Minibinder replacements against a limonene-1,2-epoxide hydrolase domain-containing protein

Target, from Sphingomonadaceae: MIDAEKIVRDFCAAWGEGKIEKPDPDIIASYFATEGEWHMWVPGQVVRGQKAIHAEVKRQREFSTFMECGIVKLVSAGLTVMTERLDYFTMHGVRVSHALVAVYDLDAEGKIVSWREYFDTADLGKQLGMKPEAVIAG

Starting binder, 74 residues: SEKSKEVVEIIKSLAKNVIKILEEYGVEPDFAENAYKTMRRIIEQNGGDNEEALKVLKDVEEKVKEIIKEKEKS

Here is the predicted structure of the unmutated complex.
């Protein structure tokens, strides 16, 4: 009934492709349940609710350009999806390749209730010339 | 099967990242438990008897306990 894998593939595509209009904060926020959570760095930063997620996407666009949200592997169990991703973007004018694993829990209506991202902040910090804490602060 | 190998590979990738996070940061233990609970669900719904994936899960659970114990000494 709900095609959780397609929803997550479409969600990831909404973030990138190097187009100046992506990610659109309205579109990204619409994928979430009203009180959905984005765990941008597990366990550190949690953005709770569609309104906050909209604001965070807008904020990230101020210093980042999203070139590709690349799904390398995708598996699912019902309304839970797990992806291994290799994302390409610029952050503060620096090109980065960002390897991560993300988990997406959807509700019965196909909305994201929890999006959790797991990655090596030290690796990202090394590419950016930043301390890991500064990377997650944005 | 190809799906079985894909499950093993993505579970290994998540486990590696979880361990790195726990070792590098003083983190709440329940984030790791949520990760391995997700791993278990994925394994069970995609074949269930994937011995290699189950070993990764067991190893993650053991490593998490060890890291928590080490953090408590600090």
């Amino acid at each position: 009934m709900i095609d959780a894998e397609k929803i997550v593939r479409d969600f990831c595509a909404a973030w990138g492709e190097g187009k100046i209009e992506k990610p659109d904060p309205d579109i990204i926020a619409s994928y979430f349940a009203t009180e959905g959570e984005w765990h941008m760095w597990v366990p550190g930063q949690v953005v709770r609710g569609q309104k906050a997620i909209h604001a965070e996407v807008k904020r990230q666009r101020e210093f980042s350009t999203f070139m590709e949200c690349g799904i390398v592997k995708l598996v699912s169990a019902g309304l839970t999806v797990m992806t291994e991703r290799l994302d390409y973007f610029t952050m503060h004018g620096v090109r980065v390749s960002h390897a991560l694993v993300a988990v997406y829990d959807l509700d019965a209506e196909g909305k994201i209730v929890s999006w959790r991202e797991y990655f090596d902040t030290a690796d990202l910090g090394k590419q950016l010339g930043m301390k890991p804490e500064a990377v997650i602060a944005g | 099967s190809e799906k079985s190998k894909e499950v093993v590979e993505i579970i290994k990738s998540l486990a590696k990242n979880v361990i790195k996070i726990l070792e590098e940061y003083g983190v709440e233990p329940d984030f790791a438990e949520n990760a391995y609970k997700t791993m278990r669900r994925i394994i069970e719904q995609n074949g269930g008897d994937n011995e290699e994936a189950l070993k990764v899960l067991k190893d993650v659970e053991e490593k998490v306990k060890e890291i928590i114990k080490e953090k408590e000494k600090s």

Two binder helices lay across the target's strands, covering hydrophobic V75, M82, V101, V103 and Y118, with charged residues and loops around them. All structures and binding effects here, however plausible, were computed and not measured. Each candidate was made from the baseline, the best design at that point.

With R41L/I42K installed, the binder was predicted to be far inferior. No reliable pose emerged. In binder helix 2, R41 had hydrogen-bonded to target T80 and paired with D105, while I42 covered target V75 and M82. Lysine against that nonpolar patch may have been costly, though leucine also removed polar bonds.

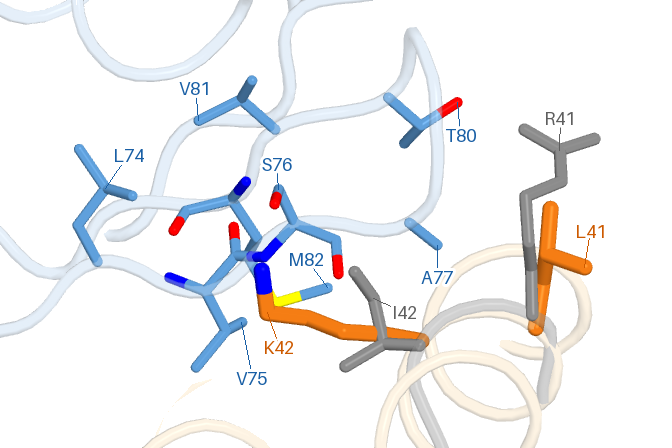
R41L/I42K overlaid on the earlier pose near target V75, T80 and M82, with old side chains gray, new ones orange and target residues blue. Each close-up shows one of several predicted models, with close polar atoms joined by dashes; the text goes by what most predictions agree on, which may be fewer bonds.

With I10T/Y25H in place, the model fell far below the baseline. Its placement was uncertain. In binder helix 1, I10 had rested against target V75 and M82, and Y25 had met target W41 and P132 and hydrogen-bonded to T121. Both replacements offered less nonpolar surface, a possible cause.

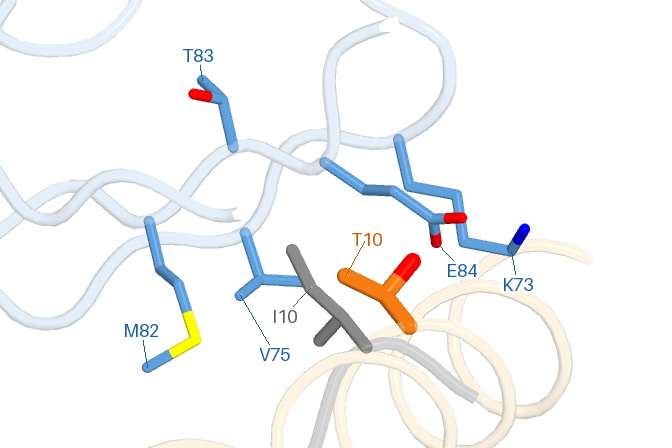
I10T overlaid on the earlier pose near target V75 and M82.

I10E/S13K came out as probably much looser than the baseline. It had no dependable pose. Binder S13 had hydrogen-bonded to target E84. Lysine might suit that acid, but glutamate at binder position 10 would bring a like charge near it, beside a hydrophobic patch.

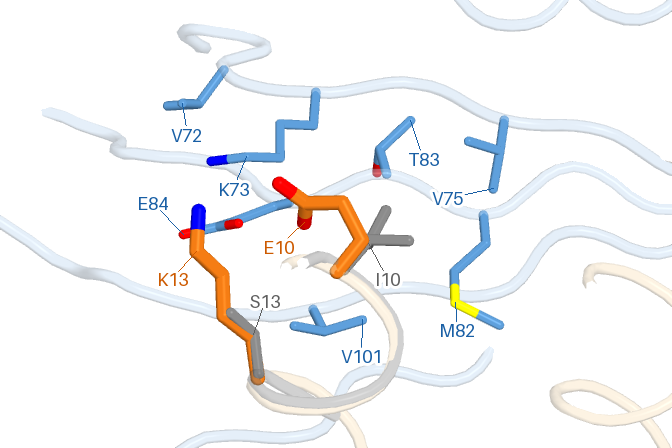
I10E/S13K overlaid on the earlier pose near target M82 and E84.

The K3P/S13Q replacements compromised predicted affinity. Binder Q13 touched target E84 and V101 without serine's hydrogen bond. Binder K3 had only grazed the target, but proline may have disturbed the start of helix 1, since nearby E6 lost its hold on target K73, L74 and V75.

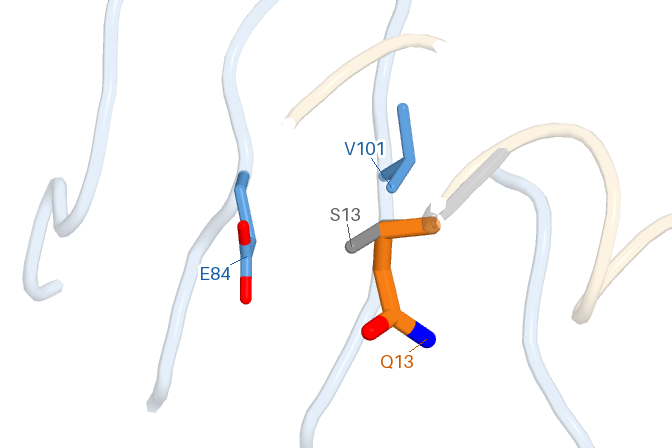
S13Q beside target E84 and V101.

Installing F31I/A35G gave an inferior binder in the prediction. In binder helix 2, I31 kept phenylalanine's contacts with target V42 and P43 but missed Y118, which G35 only brushed. Binder T38 also lost its hydrogen bond to target R116. Uncovering the tyrosine ring plausibly hurt, as might glycine's flexibility.

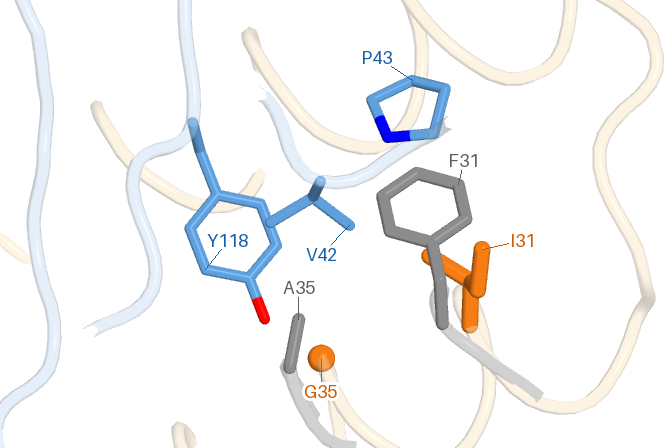
F31I/A35G beside target V42, P43 and Y118.

Carrying E9P/Y25H, the binder was computed to underperform the baseline. No pose could be trusted. Proline removed the acid that had paired binder E9 with target K73 and could have kinked helix 1, but its effect could not be separated from histidine's.

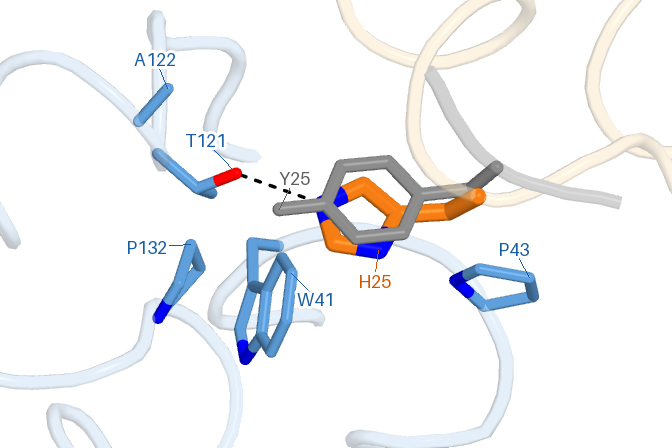
Y25H near target W41, T121 and P132.

E6S/I10V was modelled as looser than the baseline. Binder E6 had lain against target K73 and V75 and hydrogen-bonded to the L74 backbone, whereas serine scarcely reached the strand. Binder V10 kept target V75 and M82 but lost T83 and E84. Together, the shorter side chains apparently covered too little.

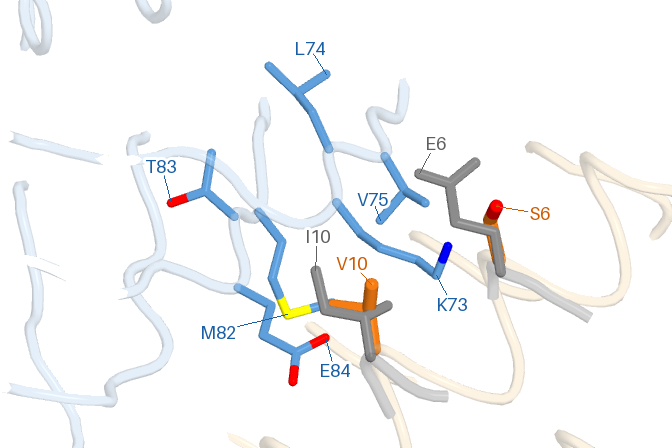
E6S/I10V beside target K73, L74, V75 and M82.

The A35W/N46H pair sharply reduced computed affinity. The pose was unresolved. Tryptophan may have been too bulky where binder A35 met target Y118, and histidine may not have reproduced binder N46's hydrogen bond to the target S76 backbone.

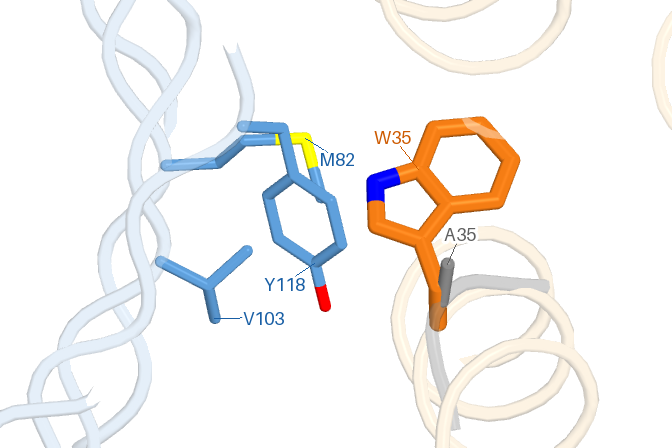
A35W near target M82, V103 and Y118.

With A35E/Q45K installed, the binder was predicted to be far superior, and it became the baseline. Binder E35 kept alanine's contact with target Y118, hydrogen-bonded to it and formed a salt bridge with target R116. Binder K45 touched target A77, as glutamine had. In helix 1, K3 took over E6's bond to the target L74 backbone. An acid complementing both arginine and tyrosine was the likeliest explanation, although it was never tried alone.

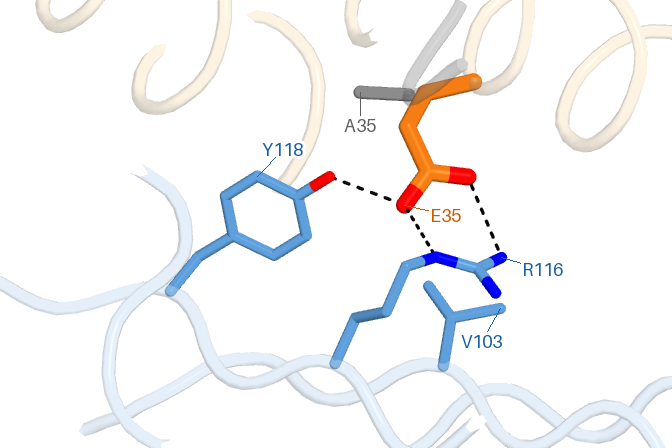
A35E beside target V103, R116 and Y118.

With I10G/R41Y in place, the model roughly matched the baseline and was not carried forward. Binder G10 gave up nearly all of isoleucine's contacts, and Y41 met target A77 instead of bonding to T80 and D105. The pose shifted, bringing binder I11, L14 and N17 against target V75, E84 and V101 respectively. That repacking may have compensated, suggesting neither original side chain was indispensable.

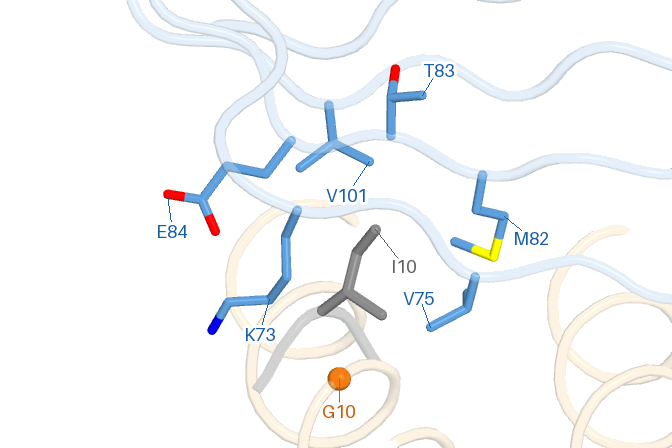
I10G near target K73, V75 and M82.

K3M/E35K was probably much looser than the baseline, by the computation. It had no convincing pose. Lysine at binder position 35 put a positive charge where glutamate had paired with target R116, so repulsion was a reasonable suspect. Methionine also displaced binder K3, which had bonded to the target L74 backbone.

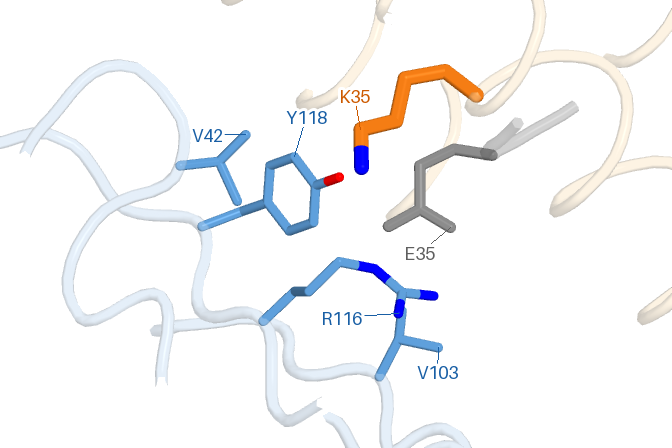
E35K overlaid on the earlier pose near target R116 and Y118.

The L14D/Y25I replacements severely compromised expected affinity. The binder could not be placed reliably. Its L14, midway along helix 1, had nestled among target M82, V101, V103 and Y118, where burying an acid would be costly. Isoleucine also removed the binder ring that had met target W41 and P43.

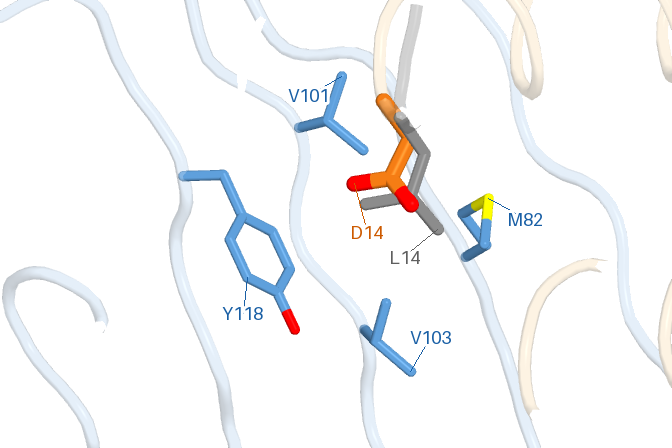
L14D near target M82, V101, V103 and Y118.

Installing K20R/R41K gave a superior binder in the prediction, and this became the baseline. Binder R20 traded lysine's salt bridge with target D120 for close contact and a hydrogen bond to the F119 backbone. Binder K41 lost the pairing with target D105, but kept the T80 hydrogen bond and lay against A77 and T80. Binder E6 and S13 regained bonds to target L74 and E84. These gains may have outweighed the lost salt bridges, though neither replacement was isolated.

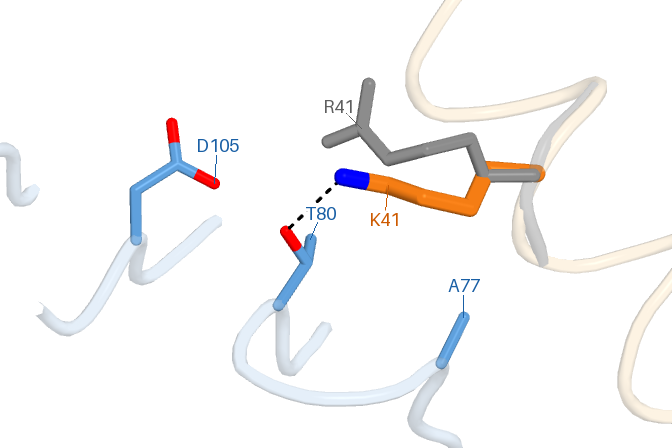
R41K near target A77, T80 and D105.

Carrying L14R/R20A, the binder was computed to underperform the baseline badly. Its pose was uncertain. Arginine put a charge where binder L14 had met target M82, V101 and Y118, and alanine was too short for binder R20's contacts with target F119 and D120. Together with L14D, this suggested that the hydrophobic patch disfavored either charge.

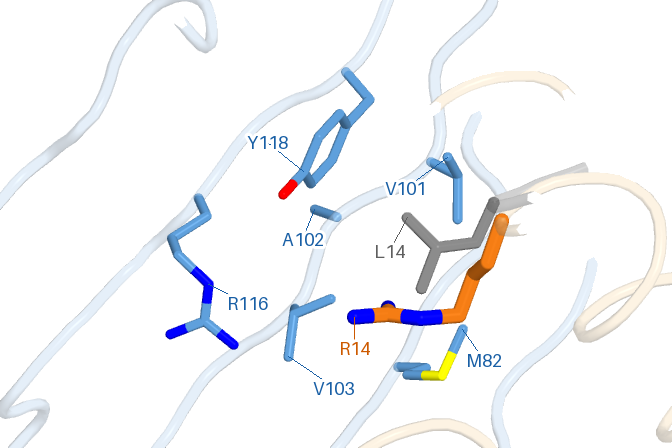
L14R overlaid on the earlier pose near target M82, V101 and Y118.

E9F/R20K was modelled as about indistinguishable from the baseline, which stayed. Binder F9 lay against target K73 and E84, giving up glutamate's salt bridge with K73. Binder K20 exchanged the bond to target F119 for a salt bridge with D120. Either both positions were tolerant or the effects cancelled.

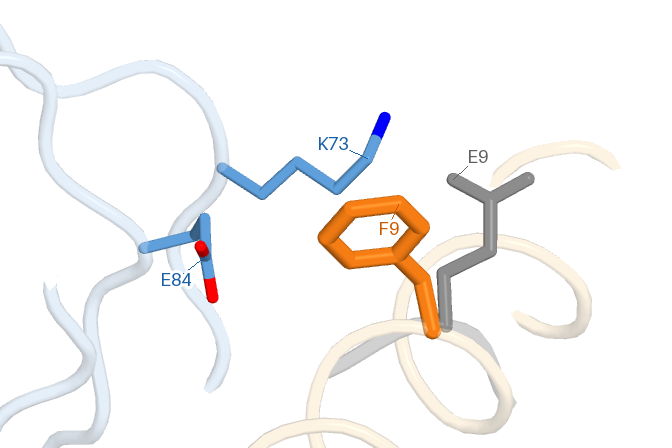
E9F beside target K73 and E84.

The K3P/I21K pair lowered predicted affinity. Binder P3 lost lysine's bond to the target L74 backbone, and E6 lost its own. Binder K21 still touched target Y118 but exchanged isoleucine's P43 contact for F119, while binder R20 and Y25 lost their F119 bond and W41 contact. Both ends of helix 1 seemed to have loosened.

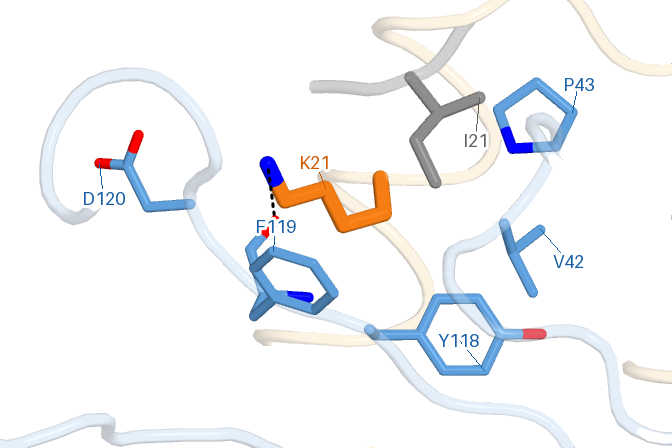
I21K near target P43, Y118 and F119.

With I10V/Y25I installed, the binder was predicted to be inferior. Binder V10 again lost target T83 and E84, though it picked up K73. Binder I25 left target W41 and only skimmed P43, suggesting that tyrosine's reach mattered. The contacts did not settle why this pair fared worse while the glycine-containing I10G/R41Y held level.

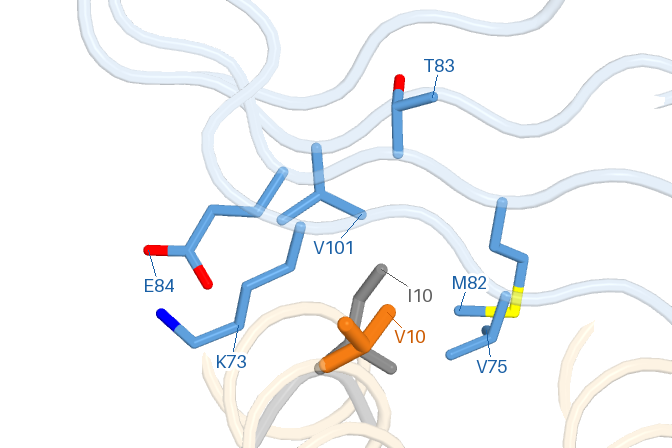
I10V near target K73, V75 and M82.

The best design overall carried K20R/A35E/R41K/Q45K and was predicted, with a confidently modelled interface, to bind far better than the start.

Final binder: SEKSKEVVEIIKSLAKNVIRILEEYGVEPDFAENEYKTMRKIIEKNGGDNEEALKVLKDVEEKVKEIIKEKEKS

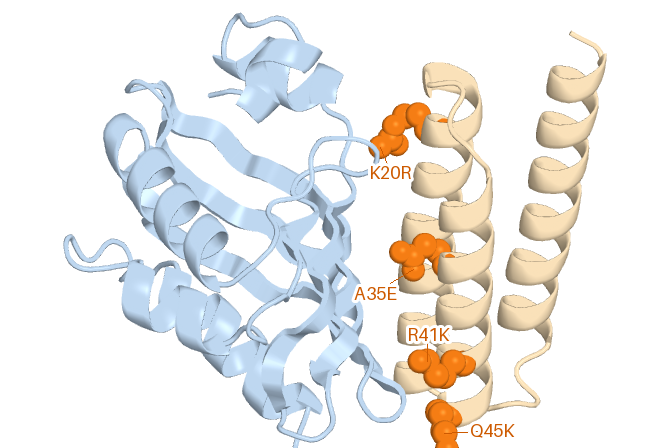
The final complex, with the target pale blue, the binder pale orange and side chains differing from the start as orange spheres.

The predictions, all from paired replacements, favored a hydrophobic center with matched polar edges. In the binder, that meant nonpolar L14 and I42 over target M82 and its neighbors, I21 and F31 against target Y118, and aromatic Y25 at target W41. Isoleucine suited binder position 10, though a shifted pose managed without it.

Around that center, the models favored glutamate at binder position 35 facing target R116 and Y118, a basic residue at 20 near target D120, and lysine at 41 by target T80. Binder K3, E6, S13 and N46 supplied hydrogen bonds to the strands. The predictions argued against charges at binder positions 10, 14, 21 and 42, glycine, tryptophan or lysine at 35, smaller side chains at 25, and proline in helix 1.